Biochemist: The starting design is a 63-residue minibinder against an HNH nuclease domain-containing protein from Bacillus sp. AFS073361.

Target: MRWRKIGVGTLKNNYITKGDVTEIELNHRSKGKFIALIDTEDLPIASSILNSWCANVNYRDKVYVATTQKGKNVKLHRLIIECPEDKQVDHINGNPLDNRKVNLRAVTPSENQLNRQKAQSNSKSGVRGVSWDKERNKWRAIIRVEGKQRYLGHYLALDEAERAVRVFLFKNVIIPEEIRLPLQKYYKYLSESTPDEYTIGQMDGVMATLDILGLKIAGINGGEC

Starting binder: MSDPKAFAERLSKFVKDYLNGKYNGLTEEEIEEILKKNADTDSEYRLMYIMFKLAKHYKKLFQ

How does it sit?

Structural biologist: The binder's first helix lies along the target from Glu197 to Leu213. Its third covers a largely hydrophobic surface including Leu169, Ile179, Leu183 and Tyr186. Positions up to 63 here are the binder's, and higher ones the target's. All structures and binding changes are predictions, not measurements.

Biochemist: Trial 1 changes leucine 11 to valine, leucine 19 to histidine, leucine 61 to lysine and phenylalanine 62 to leucine. The originals touch the target's Gly205, Leu213, Val173 and Leu169, respectively. What is the expected effect?

Structural biologist: Binding is expected to diminish greatly, and no reliable placement emerges. Shrinking or polarizing hydrophobic contacts on both helices may be responsible.

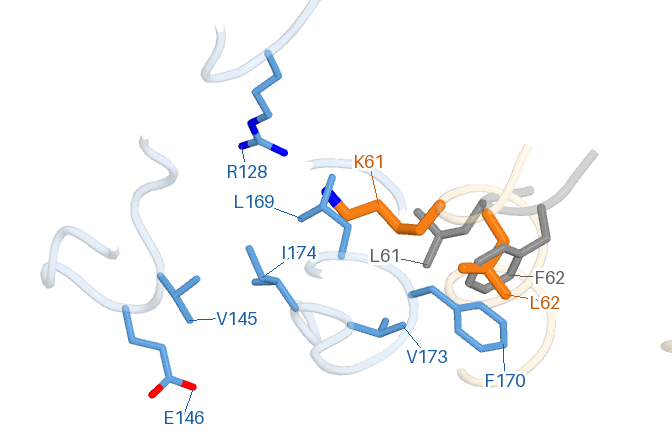
Leucine 61 to lysine and phenylalanine 62 to leucine near Leu169 and Val173, with old side chains gray, new ones orange and target residues blue. These views use one predicted model apiece and draw its polar contacts as dashes; some don't hold up in repeat predictions, and the text doesn't count them.

Biochemist: Trial 2 changes serine 43 to asparagine, leucine 54 to alanine, alanine 55 to glycine and phenylalanine 62 to glutamine. Ser43 hydrogen-bonds to Tyr198 and Gln202, Leu54 nestles among Ile175, Ile179, Leu213 and Leu215, Ala55 grazes Leu213, and Phe62 meets Leu169. Is binding compromised?

Structural biologist: Yes, severely, in the prediction. The binder shifts and Asn43 bonds to Tyr186, but Ala54, Gly55 and Gln62 only skim the target. Lost hydrophobic burial probably outweighs that bond.

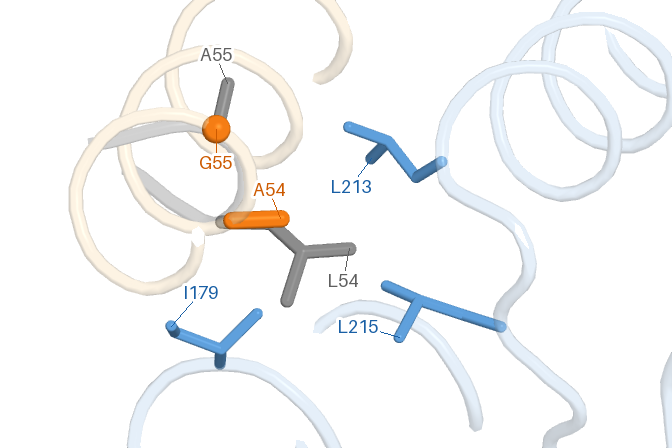
Leucine 54 to alanine and alanine 55 to glycine near Ile179, Leu213 and Leu215, with the old binder overlaid on the new pose.

Biochemist: Trial 3 changes leucine 11 to arginine, lysine 16 to arginine, leucine 54 to serine and alanine 55 to serine. The first pair touch Gly205 and Ile212, while the second sit by Leu213. Is binding enhanced?

Structural biologist: No, predicted binding falls sharply, leaving the pose uncertain. Serine is probably too small and polar for Leu54's pocket, and Arg11 may crowd Gly205.

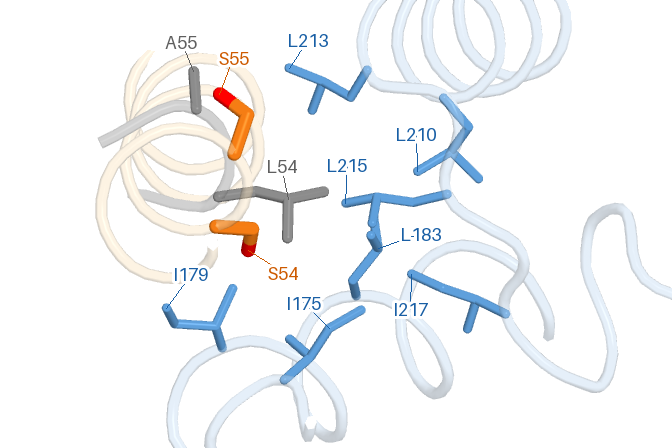
Leucine 54 to serine and alanine 55 to serine near Ile179 and Leu213, with the variant overlaid on the earlier pose.

Biochemist: Trial 4 changes glutamate 44 to tyrosine and phenylalanine 62 to lysine, at contacts with Tyr198 and Leu169. Improvement or liability?

Structural biologist: A major predicted liability, with no dependable pose. Lysine brings charge to a hydrophobic contact near the target's Arg128, though Tyr44 could also contribute.

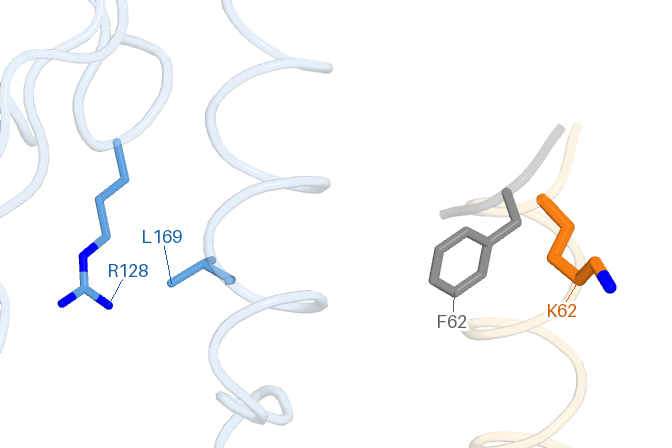
Phenylalanine 62 to lysine near Arg128 and Leu169.

Biochemist: Trial 5 changes phenylalanine 14 to leucine and leucine 61 to lysine. Phe14 has no steady target contact, whereas Leu61 touches Val173. Does the complex strengthen or weaken?

Structural biologist: The modelled complex weakens greatly. The binder shifts, and neither new residue engages the target consistently. Losing the Val173 contact may matter, as might altered packing within the binder.

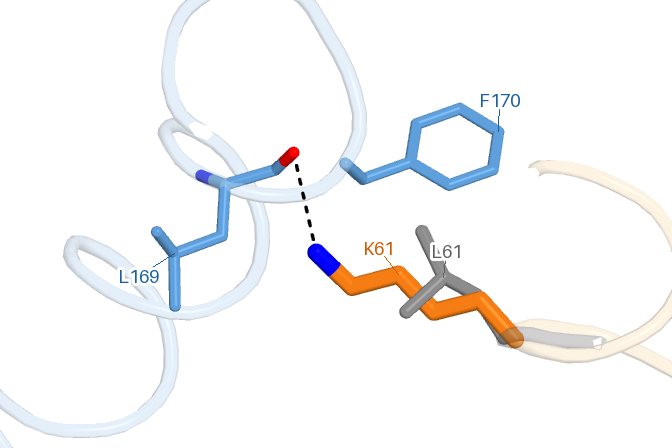
Leucine 61 to lysine near Leu169 and Phe170, with the old binder overlaid on the new pose.

Biochemist: Trial 6 changes leucine 11 to threonine, lysine 16 to valine, leucine 47 to threonine and methionine 51 to serine. Leu11 touches Gly205 and Lys16 touches Ile212; Leu47 meets Tyr186, Gln202 and Val206, and Met51 spans Leu183 and Thr209. What should we expect?

Structural biologist: Weaker binding. Thr11 and Val16 keep those partners, while Thr47 and Ser51 hydrogen-bond to Tyr186 and Thr209. But the binder shifts and Leu54 loses Leu213. The new bonds apparently cannot repay the lost packing.

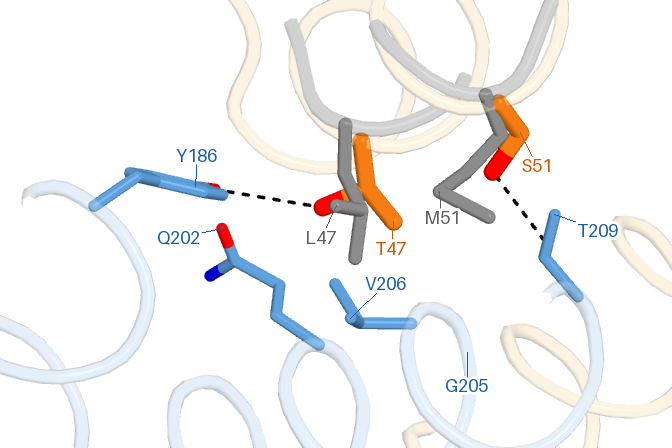
Leucine 47 to threonine and methionine 51 to serine near Tyr186 and Thr209, with the old binder overlaid on the new pose.

Biochemist: Trial 7 changes methionine 51 to leucine and phenylalanine 62 to methionine, again facing Leu183, Thr209 and Leu169. Does that compromise binding?

Structural biologist: No, it is a predicted improvement and becomes the baseline. Those contacts persist, while Leu51 adds Val206 and Met62 adds Ile143, although Ser43 loses its bond to Gln202. Branched leucine and flexible methionine may fit more closely while staying hydrophobic, but their contributions cannot be separated.

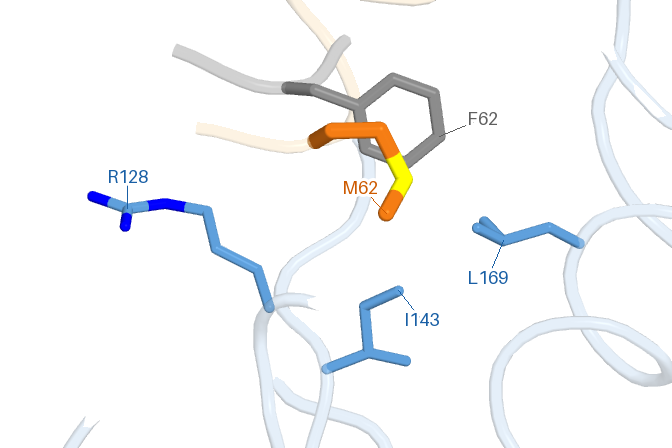
Phenylalanine 62 to methionine near Arg128, Ile143 and Leu169.

Biochemist: Trial 8 changes lysine 16 to arginine and leucine 61 to lysine, where the baseline touches Ile212 and Val173. Does it enhance binding?

Structural biologist: No, computed binding drops steeply. Arg16 keeps Ile212 and Lys61 forms a salt bridge with Glu146, but Ile50 loses Tyr186 and Leu51 loses Val206. An exposed ion pair may be a poor trade for hydrophobic contact.

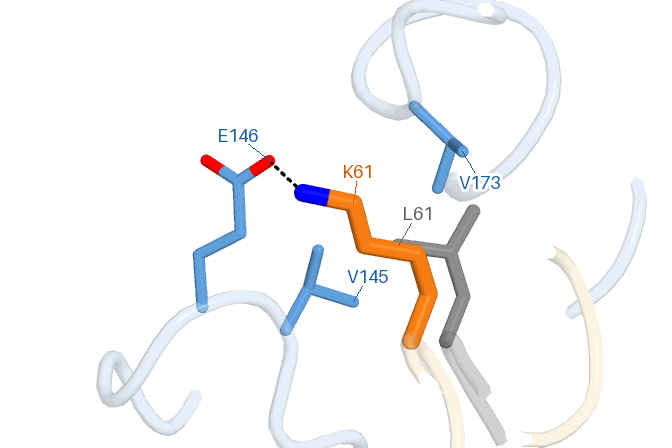
Leucine 61 to lysine near Glu146 and Val173.

Biochemist: Trial 9 changes leucine 47 to asparagine and isoleucine 50 to leucine. Leu47 meets Tyr186, Gln202 and Val206, and Ile50 touches Leu183 and Tyr186. Improvement or liability?

Structural biologist: Neither; the prediction is about neutral, so the baseline stays. Asn47 keeps Tyr186 and hydrogen-bonds to Gln202's side chain and backbone, while Leu50 adds Pro182. These gains plausibly offset losing Val206.

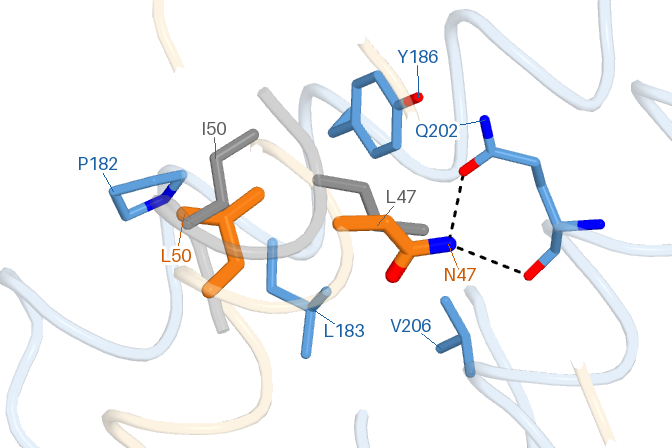
Leucine 47 to asparagine and isoleucine 50 to leucine near Pro182, Tyr186 and Gln202.

Biochemist: Trial 10 changes serine 43 to aspartate and leucine 54 to arginine. Ser43 bonds to Tyr198, and Leu54 occupies its hydrophobic pocket. Stronger or weaker?

Structural biologist: Much weaker in the prediction, with no trustworthy placement. Burying arginine among isoleucines and leucines is the likely cost, though Asp43 is not tested alone.

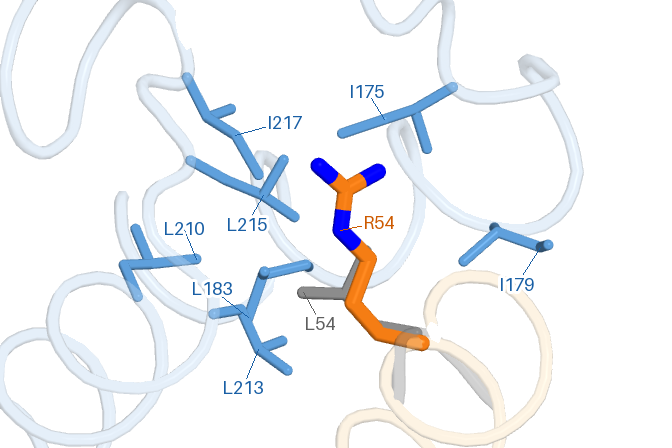
Leucine 54 to arginine near Ile175, Ile179 and Leu215, with the variant overlaid on the earlier pose.

Biochemist: Trial 11 changes methionine 1 to aspartate and leucine 19 to alanine. They touch Tyr198 and Leu213. What effect is expected?

Structural biologist: Greatly diminished binding, and the pose is unresolved. Both replacements remove hydrophobic bulk, perhaps loosening both ends of the first helix.

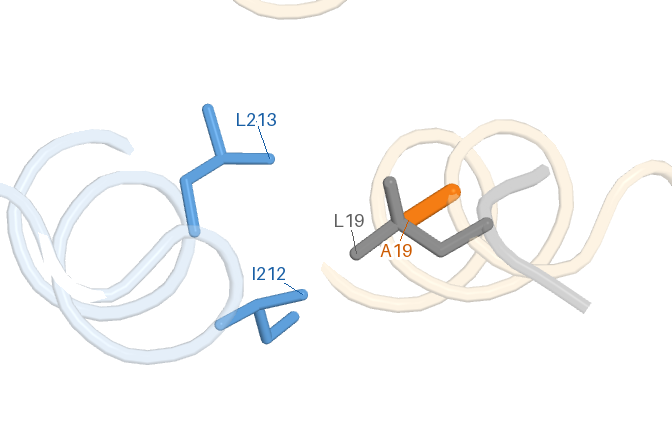
Leucine 19 to alanine near Ile212 and Leu213.

Biochemist: Trial 12 changes serine 12 to alanine, serine 43 to proline, tyrosine 58 to alanine and leucine 61 to lysine. Ser12 brushes Ala208 and Ile212, Ser43 bonds to Tyr198, Tyr58 meets Leu169 and Leu213, and Leu61 touches Val173. Is binding compromised?

Structural biologist: Yes, it is predicted to suffer. Ala12 only skims Ile212, and Ala58 and Lys61 meet Phe170. Proline cannot make serine's hydrogen bond, and Met62 loses Leu169. Those losses may outweigh a new salt bridge between Lys16 and the target's Asp159.

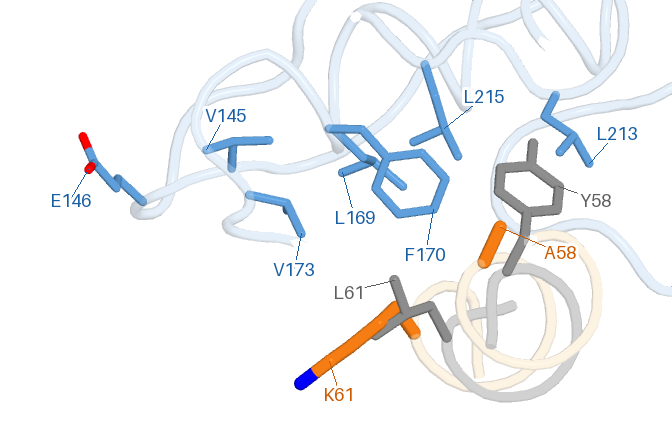
Tyrosine 58 to alanine and leucine 61 to lysine near Leu169, Phe170 and Leu213.

Biochemist: Trial 13 changes lysine 16 to arginine, arginine 46 to tyrosine, alanine 55 to valine and tyrosine 58 to alanine. Lys16 touches Ile212, Arg46 has no steady partner, Ala55 grazes Leu213, and Tyr58 meets Leu169 and Leu213. Is binding enhanced?

Structural biologist: Yes, in the prediction, and this becomes the baseline. Arg16 adds a salt bridge to Asp159, Tyr46 rests against Tyr186, Val55 presses on Leu213, and Ala58 meets Phe170 and Leu213. The binder shifts, moving Leu61 from Val173 to Phe170. Removing Tyr58's ring may let the helix settle differently, but Arg16 and Ala58 also appear in poorer variants, so context seems important.

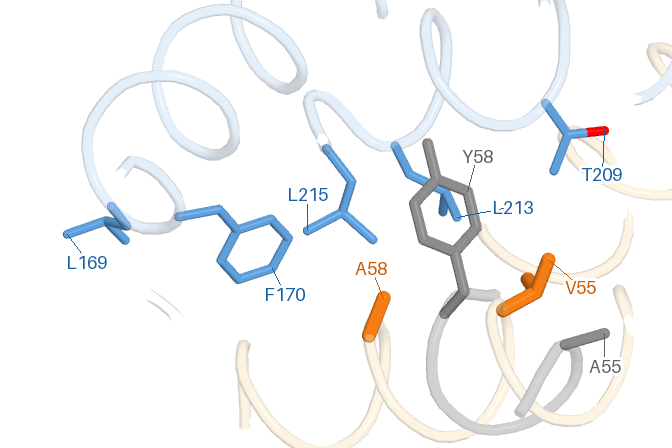
Tyrosine 58 to alanine and alanine 55 to valine near Phe170 and Leu213.

Biochemist: Trial 14 changes tyrosine 46 to arginine and valine 55 to alanine, restoring the original residues opposite Tyr186 and Leu213. Improvement or liability?

Structural biologist: A predicted liability. Arg46 finds no steady partner, and although Ala55 still reaches Leu213, the binder shifts and Ala58 loses it. This suggests Tyr46 and Val55 help as a pair, without showing which matters more.

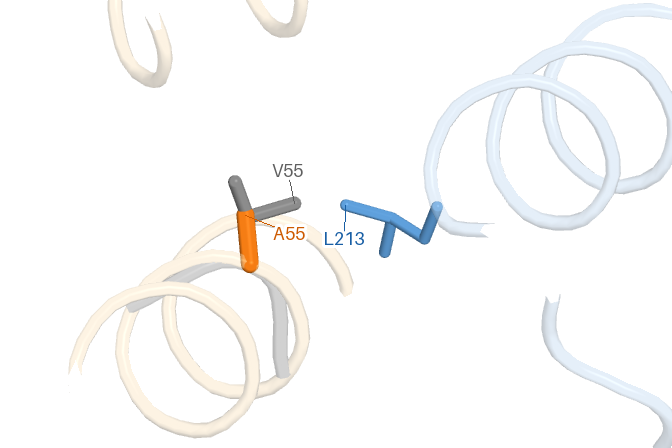
Valine 55 to alanine near Leu213, with the old binder overlaid on the new pose.

Biochemist: Trial 15 changes serine 12 to phenylalanine and glutamate 44 to serine. Ser12 brushes Ala208 and Ile212, and Glu44 now grazes Gln202. Does that strengthen or weaken the complex?

Structural biologist: It weakens the modelled complex greatly. Phe12 meets Ala208 and Ser44 bonds to Tyr198, but the binder moves, parting Ala8 from Asp204 and Val15 from Ile212. The ring may wedge the first helix away.

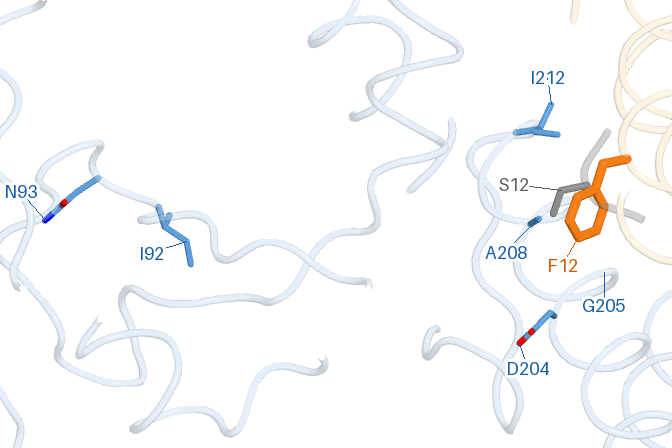
Serine 12 to phenylalanine near Asp204, Ala208 and Ile212.

Biochemist: Trial 16 changes leucine 47 to phenylalanine and leucine 54 to phenylalanine. Leu47 lies against Tyr186, Gln202 and Val206, and Leu54 against Ile175, Ile179, Leu213 and Leu215. What is expected?

Structural biologist: Diminished binding. Both rings keep those partners, and Phe54 adds others, including Leu210 and Ile217. Yet the binder shifts, breaking Arg16's salt bridge and Ser43's bond to Gln202. Extra bulk probably disturbs the wider fit.

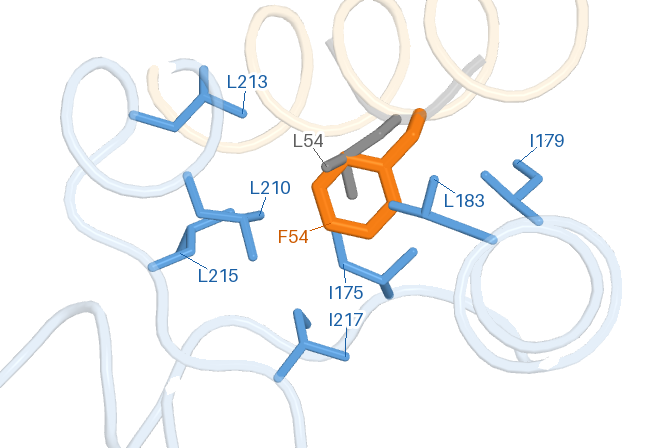
Leucine 54 to phenylalanine near Ile179, Leu210 and Ile217.

Biochemist: Which design comes out best?

Structural biologist: That of trial 13, which also carries trial 7's replacements. Its interface is confidently modelled, and it is predicted to bind better than the start.

Final binder: MSDPKAFAERLSKFVRDYLNGKYNGLTEEEIEEILKKNADTDSEYYLMYILFKLVKHAKKLMQ

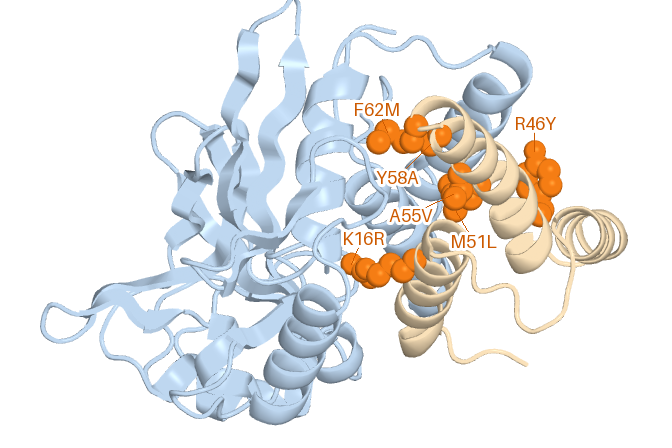
The final complex, with the target pale blue, the binder pale orange and side chains differing from the start as orange spheres.

Biochemist: So what does this target want?

Structural biologist: The predictions favor closely fitted hydrophobic side chains along the binder's third helix: leucine at 54 in the pocket by Ile179 and Leu215, leucine at 51 against Val206, leucine at 61 and methionine at 62 around Phe170. Tyr46 against Tyr186 and Val55 against Leu213 are favored together, alongside a small Ala58. Position 47 suits leucine but can accept asparagine, at least with Leu50.

On the first helix, they favor keeping Leu11, Val15 and Leu19, with a small residue at 12. Polar contacts fit at the margins, with Arg16 reaching Asp159 and Ser43 reaching Gln202.

They disfavor shrinking, charging or enlarging Leu54, lysine at 61, and polar residues at 62, although each comes with other replacements. Added contacts seem to pay only when the rest of the interface stays well seated.